Student: The target is an archaeal OB domain-containing protein: MRQSKSTHRAKKTQAYRQKVSELVADSPVHRIELVLLRVYPRRMVYSDQYVGPVAAACGRDETGIVGVVLWNEQIEKVKVGDVLRIESGWCRSRNGELVVSTGKNGTMQILHR

The starting antibody Fv, numbered sequentially along each chain, is: VH: EVQLQESGPSLVKPSQTLSLTCSVTGDSASNIGLSWIRKFPGNKLEYMGYILRSGSASYHPSLKSRISITRDTSKNQHYLQLSSVTTEDTATYYCANLSLQYWGEGTLVTVSA VL: DIVLTQSPATLSVTPGDSVSLSCRASQSIYDKLHWYQQKSHESPRLLIKYASTLESGIPSRFSGSGSGTDFTLSINSVETEDFGMYFCQQAFTILITFGGGTKLEIK

Folding the sequences together gives this model.
Amino acid sequence: MRQSKSTHRAKKTQAYRQKVSELVADSPVHRIELVLLRVYPRRMVYSDQYVGPVAAACGRDETGIVGVVLWNEQIEKVKVGDVLRIESGWCRSRNGELVVSTGKNGTMQILHR
Amino acid sequence: EVQLQESGPSLVKPSQTLSLTCSVTGDSASNIGLSWIRKFPGNKLEYMGYILRSGSASYHPSLKSRISITRDTSKNQHYLQLSSVTTEDTATYYCANLSLQYWGEGTLVTVSA
Amino acid sequence: DIVLTQSPATLSVTPGDSVSLSCRASQSIYDKLHWYQQKSHESPRLLIKYASTLESGIPSRFSGSGSGTDFTLSINSVETEDFGMYFCQQAFTILITFGGGTKLEIK
Repeated sequence: MRQSKSTHRAKKTQAYRQKVSELVADSPVHRIELVLLRVYPRRMVYSDQYVGPVAAACGRDETGIVGVVLWNEQIEKVKVGDVLRIESGWCRSRNGELVVSTGKNGTMQILHR
Repeated sequence: EVQLQESGPSLVKPSQTLSLTCSVTGDSASNIGLSWIRKFPGNKLEYMGYILRSGSASYHPSLKSRISITRDTSKNQHYLQLSSVTTEDTATYYCANLSLQYWGEGTLVTVSA
Repeated sequence: DIVLTQSPATLSVTPGDSVSLSCRASQSIYDKLHWYQQKSHESPRLLIKYASTLESGIPSRFSGSGSGTDFTLSINSVETEDFGMYFCQQAFTILITFGGGTKLEIK
């Protein structure tokens, strides 16, 4: 008999990555890995929740292309062609297109350059 | 549709603390982020700092040691305190939203013995 | 700090004249520049955002141009209500800065 669901999911989740095709708007993103295709010029945002630099980007995996939002120091860390891992991030719909970011509590890591 | 109104004393003595209130009213005015700006005699504008919806504040480096921006969400009011004032702090003080689209009427504060 | 230098400091014109006001940034700020009008005893009023986008409710005789370091506010056929101070403001860095202003006055 295989181990309990919690044990199986914990080990699989640590190795598991979500794919672009599996993303759902307004939902957490536990782990996604994307190749950056383009990073657009940064702009300042002056909103009630956040004041600081933001850059739009796009990335892909084997299942599709998705928007990426980069915040603050993340913008200067990345280059086109980097493979990024976002963990504990967020997926949001913007103008009918999905966008992922680290959100408030997520992390970003460059796996490959 | 956001209306902002500064209030407070118009005369403050040197070495005292300047204290101003910004009252926020109108449609979609609840718990917005806010900026403080002052205009010196001679028409120089200085951005003093801001407070986010979260209550997190950030200040101009030259003022950081003597400025405080706070708010009371139940009253929809924001507060500016500037300690250890000198005559060089004589200015018209404005509150504005974070994108500087909506401004209060301004209040002149004179620092004089 | 990004320094914005406005010129001229004062511009004297007759109603009906067309004018241009200059704002120069100490480094490239792309199109991240806004223009404000402030009449006597009034608060600043946003005219132009992002160098060239006219704010809702602002007369079409106002226009903005430029990018990088050199920006221009133009007023086609100045009206009597247009006299007052004009400020540029950069929105490229967290620390917002303003230009020193241009006073538009009646000749």

Tutor: Every structure and outcome here comes from computed predictions, not from measurement.

Student: With H: and L: marking the binder's heavy and light chains, and target residues unprefixed, do H:leucine 52 to asparagine and H:leucine 98 to methionine make binding less effective?

Tutor: Yes, far less, by prediction. H:Leu52 lies against Gln49, Tyr50 and Val51, and H:Leu98 against Tyr46, but the mutant cannot be placed reliably. Polar asparagine may cover that surface poorly, though either swap could be responsible.

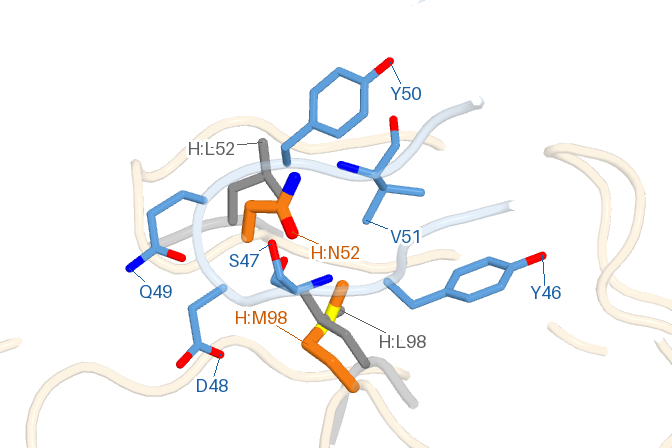
H:leucine 52 to asparagine and H:leucine 98 to methionine are overlaid on the parent's pose, with old side chains gray, new ones orange and target Tyr46 through Val51 blue. Throughout, dashed lines are the polar contacts of just the one model drawn; the discussion ignores those that don't recur across predictions.

Student: What does H:leucine 98 to isoleucine do to affinity?

Tutor: It raises predicted affinity, and this mutant becomes the parent sequence. H:Ile98 keeps the Tyr46 contact and adds Ser47, although packing fades between H:Leu52 and Val51 and between L:Lys32 and Arg43. Branching nearer the backbone probably fits this strand better.

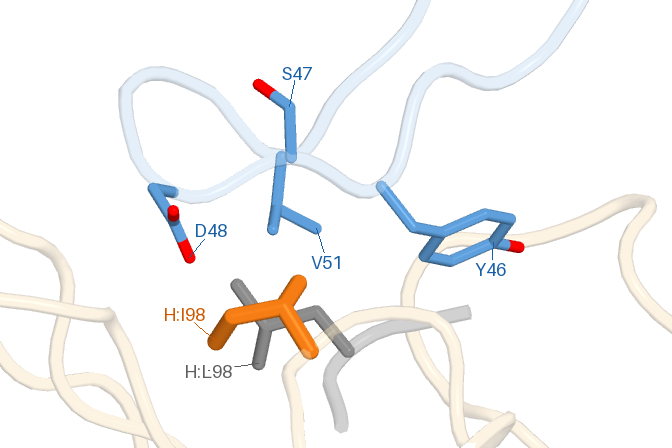
H:leucine 98 to isoleucine appears beside Tyr46 and Ser47.

Student: With H:glutamine 101 to aspartate and L:lysine 32 to aspartate, is binding tighter or looser?

Tutor: Neither; predicted binding is about the same, so the parent stays. H:101 has no lasting target contact either way, and L:32 goes from grazing Arg43 to grazing Met44. Both seem peripheral, and added packing of L:Phe92 against Arg42 brings no evident benefit.

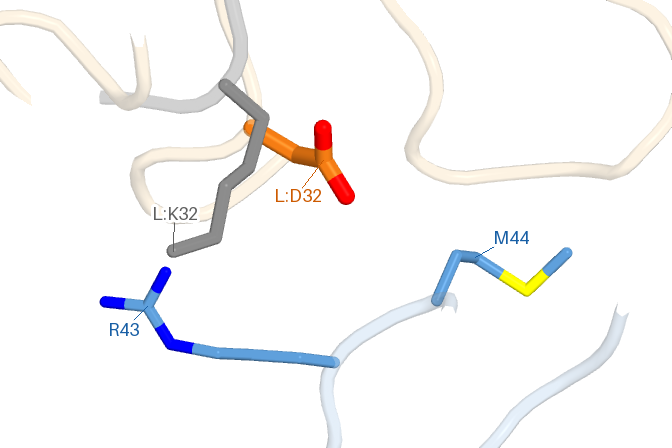
L:lysine 32 to aspartate appears with Arg43 and Met44.

Student: Do H:glycine 33 to asparagine and H:arginine 53 to serine make the binder less effective?

Tutor: Yes, predicted binding is much weaker, with no dependable pose. In the parent, both backbones hydrogen-bond to Asp48, and H:Arg53 adds packing and a salt bridge. A side chain replacing glycine may crowd this target loop, but the swaps are not separated.

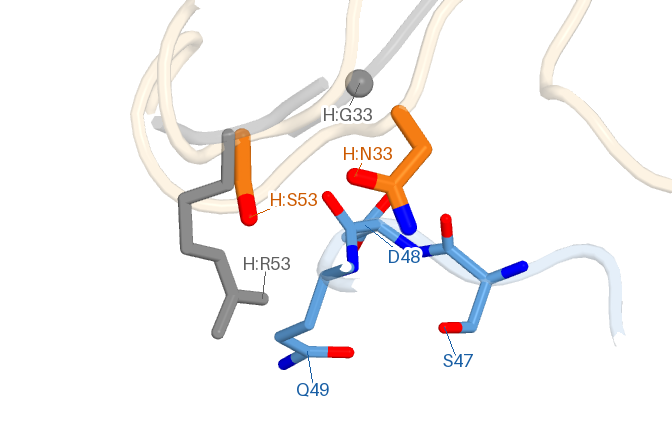
H:glycine 33 to asparagine and H:arginine 53 to serine are overlaid on the parent's pose near Asp48.

Student: How do H:glycine 33 to serine and H:tyrosine 50 to arginine affect affinity?

Tutor: They lower predicted affinity sharply, leaving the placement uncertain. Even serine might disturb the close approach of H:Gly33 to Asp48, while charged arginine seems a poor substitute for the aromatic ring against hydrophobic Val51.

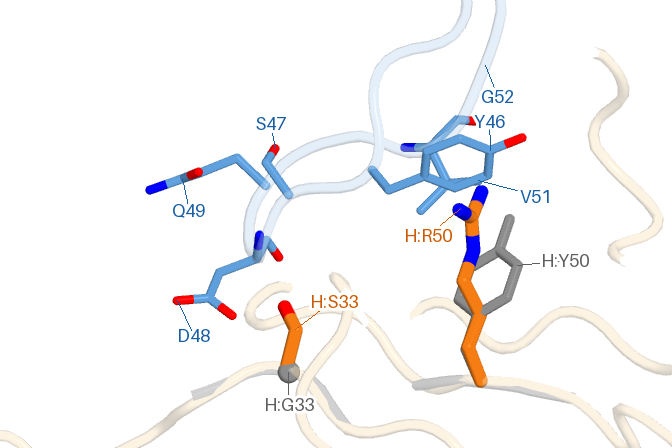
H:glycine 33 to serine and H:tyrosine 50 to arginine are overlaid on the parent's pose near Asp48 and Val51.

Student: Does the mutant with H:serine 99 to lysine and L:phenylalanine 92 to glutamate bind more tightly or more loosely?

Tutor: More tightly, as modelled, and both swaps enter the parent sequence. H:Ser99 only brushes Tyr46, whereas lysine hydrogen-bonds to its backbone. L:92 trades a backbone hydrogen bond to Arg42 for a salt bridge, and L:Ile94 gains contact with Gly52. Longer reach and complementary charge could each help.

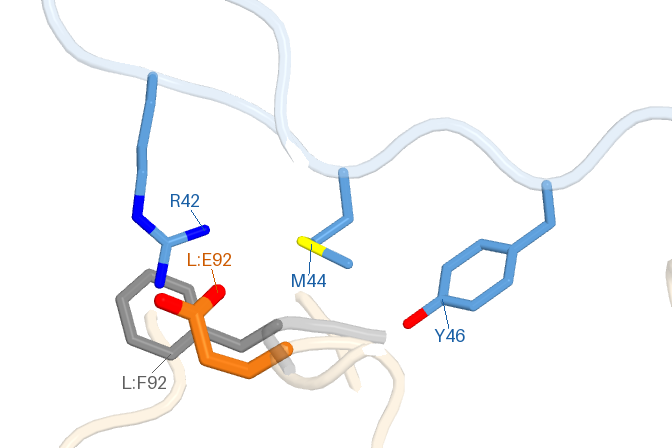
L:phenylalanine 92 to glutamate appears with Arg42, Met44 and Tyr46.

Student: Do H:arginine 53 to lysine and H:isoleucine 98 to valine weaken binding?

Tutor: Yes, the prediction is weaker. H:Lys53 keeps the backbone bond to Asp48 and adds packing against Gln49, but lacks the salt bridge. H:Val98 still meets Tyr46 and Ser47, though with one carbon fewer it may fill the space less well. Neither swap can be blamed individually.

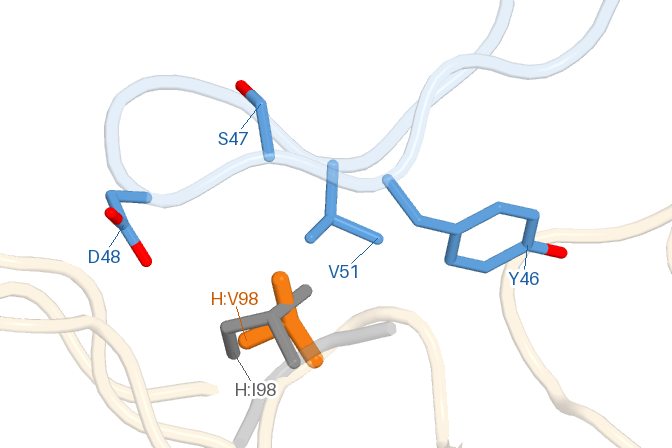
H:isoleucine 98 to valine appears beside Tyr46 and Ser47.

Student: What do H:isoleucine 32 to valine and L:threonine 93 to leucine do to affinity?

Tutor: Computed affinity falls a long way. Yet H:32 still skims Asp48, and L:93 keeps its backbone bond to Tyr46. Nearby L:Ala91 loses its own backbone bond to Tyr46, suggesting a shifted loop, but packing grows elsewhere, and the contacts hardly explain so large a drop.

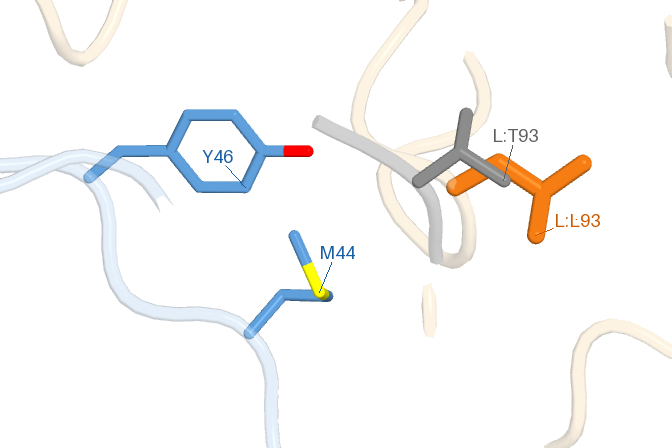
L:threonine 93 to leucine appears with Met44 and Tyr46.

Student: Is binding tighter or looser with H:isoleucine 32 to leucine and L:isoleucine 94 to leucine?

Tutor: Looser, by prediction. H:32 remains marginal at Asp48. L:Leu94 keeps Met44 but exchanges Gly52 and Pro53 for Val51, so isoleucine's shape may suit this patch better.

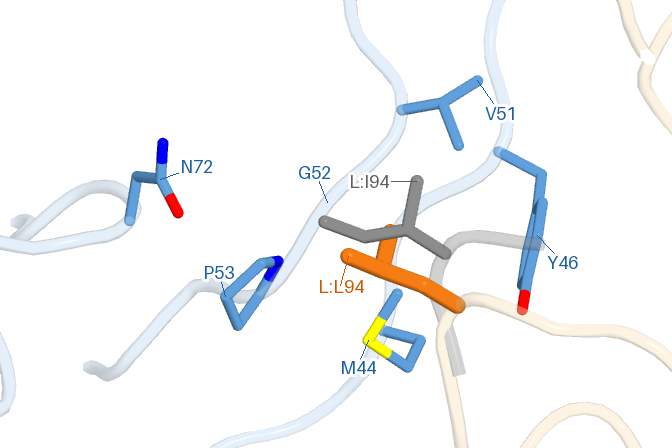
L:isoleucine 94 to leucine appears among Met44, Val51, Gly52 and Pro53.

Student: Do H:arginine 53 to asparagine and L:leucine 95 to proline make binding less effective?

Tutor: No, it is predicted to be more effective, and both join the parent sequence. H:Asn53 keeps the backbone bond and packing with Asp48 and adds Gln49, so that salt bridge appears dispensable. L:95 has no stable target contact before or after, but proline may reshape its loop: the L:Thr93 bond to Tyr46 and the L:Ile94 contact with Gly52 disappear. Meanwhile, H:Lys99 gains packing against Tyr46. Either swap could supply the benefit.

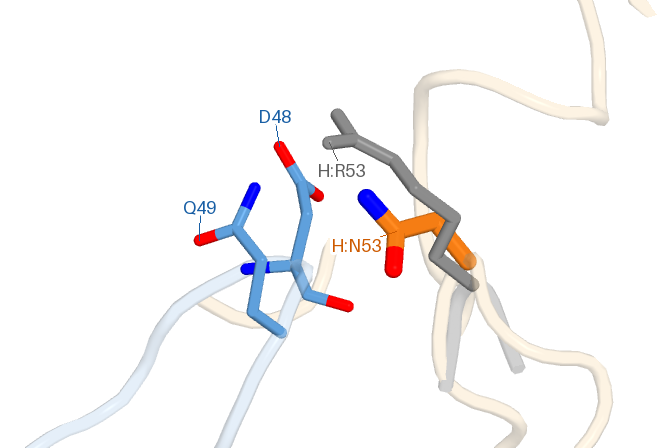
H:arginine 53 to asparagine appears beside Asp48 and Gln49.

Student: What happens to affinity with H:isoleucine 32 to leucine and H:leucine 52 to tyrosine?

Tutor: Expected affinity drops steeply, and no reliable pose emerges. In the parent, H:Ile32 scarcely reaches Asp48, while H:Leu52 nestles against Asp48, Gln49 and Tyr50. A bulky ring may not fit there.

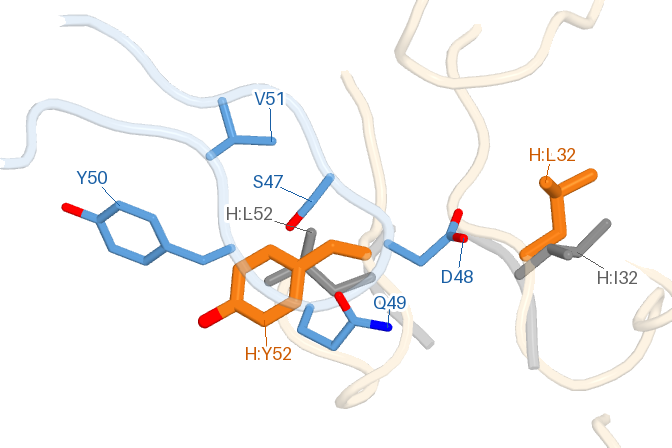
H:isoleucine 32 to leucine and H:leucine 52 to tyrosine are overlaid on the parent's pose near Asp48, Gln49 and Tyr50.

Student: Does L:glutamate 92 to aspartate tighten or loosen binding?

Tutor: Neither; modelled binding is similar, and glutamate stays. The shorter aspartate loses the Arg42 salt bridge and merely brushes Met44 and Tyr46. Perhaps nearby negative charge is enough without direct pairing.

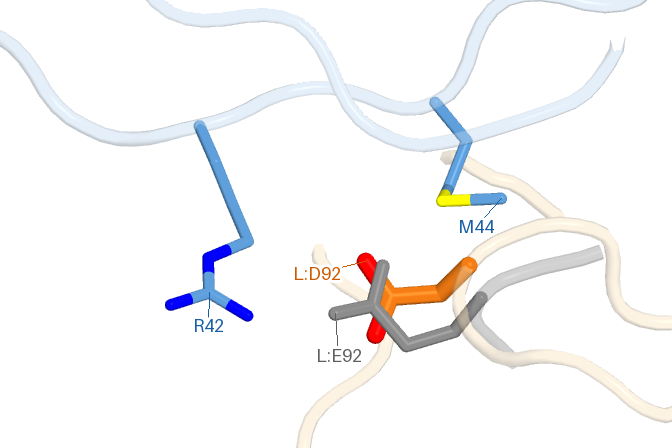
L:glutamate 92 to aspartate appears with Arg42 and Met44.

Student: Does H:isoleucine 32 to leucine alone make the binder less effective?

Tutor: No, it is predicted to be about equally effective, and the parent is kept. Both residues only graze Asp48. This suggests that the accompanying swaps at L:94 and H:52 cause the earlier losses, though the L:94 mutant has a different parent.

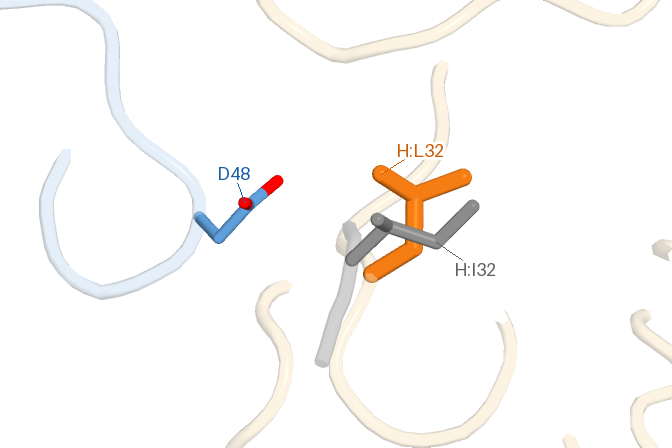
H:isoleucine 32 to leucine appears beside Asp48.

Student: How does affinity respond to H:glycine 33 to arginine and H:tyrosine 50 to tryptophan?

Tutor: Predicted affinity is far lower, with no trustworthy placement. Both swaps add bulk, which may obstruct the H:33 backbone bond to Asp48 or the H:50 packing against Val51.

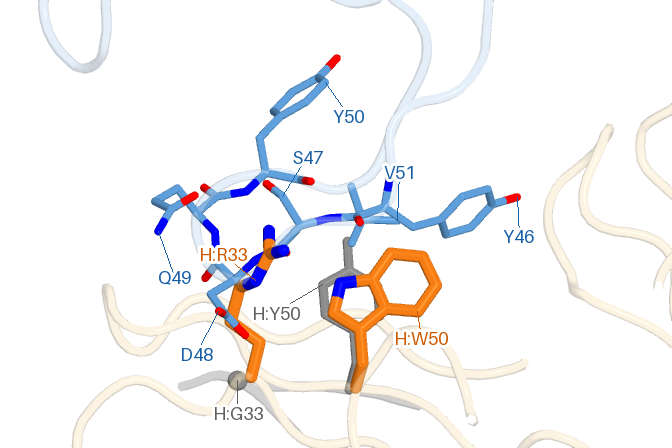
H:glycine 33 to arginine and H:tyrosine 50 to tryptophan are overlaid on the parent's pose near Asp48 and Val51.

Student: With H:asparagine 53 to aspartate and L:glutamate 92 to leucine, is binding tighter or looser?

Tutor: Much looser, as computed. H:Asp53 retains its contacts and adds a hydrogen bond to Gln49, but its charge may repel Asp48. L:Leu92 gives up the Arg42 salt bridge and only skims Met44 and Tyr46, while H:Lys99 loses its bond to the Tyr46 backbone. Either charge change could contribute.

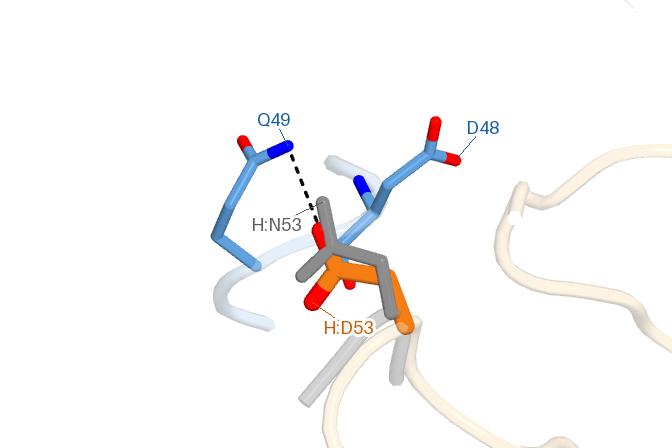
H:asparagine 53 to aspartate appears beside Asp48 and Gln49.

Student: Which design is best overall?

Tutor: The one carrying H:Asn53, H:Ile98, H:Lys99, L:Glu92 and L:Pro95. Its interface is confidently modelled, and it is predicted to bind far better than the start: VH: EVQLQESGPSLVKPSQTLSLTCSVTGDSASNIGLSWIRKFPGNKLEYMGYILNSGSASYHPSLKSRISITRDTSKNQHYLQLSSVTTEDTATYYCANIKLQYWGEGTLVTVSA VL: DIVLTQSPATLSVTPGDSVSLSCRASQSIYDKLHWYQQKSHESPRLLIKYASTLESGIPSRFSGSGSGTDFTLSINSVETEDFGMYFCQQAETIPITFGGGTKLEIK

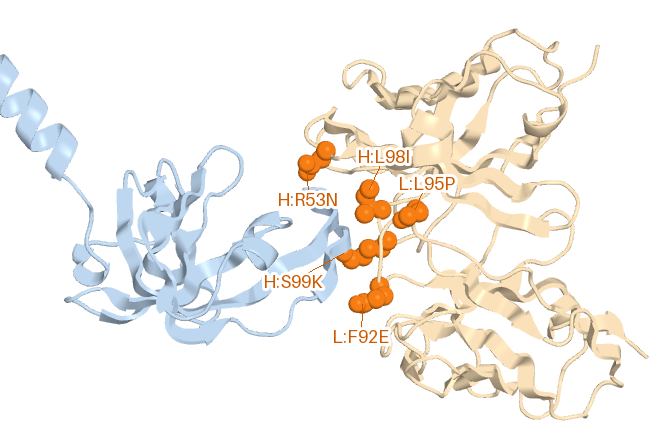
The final complex shows the target in pale blue and the binder in pale orange, with changed side chains as orange spheres.

Student: What does this target want from a binder?

Tutor: The predictions favor hydrophobic packing around Tyr46, from H:Ile98, L:Ala91 and L:Ile96, with hydrogen bonds from H:Lys99 and the L:Ala91 backbone. At Asp48 they favor backbone bonds from tiny H:Gly33 and neutral H:Asn53, with H:Leu52 alongside. Aromatic H:Tyr50 covers Val51, branched L:Ile94 covers Met44, and an acidic L:92 appears to suit Arg42.

They disfavor enlarging H:Gly33, replacing H:Tyr50 or H:Leu52, placing negative charge beside Asp48, and putting leucine at L:92, L:93 or L:94. Those cautions all come from paired swaps; only isoleucine at H:98 shows a predicted gain on its own.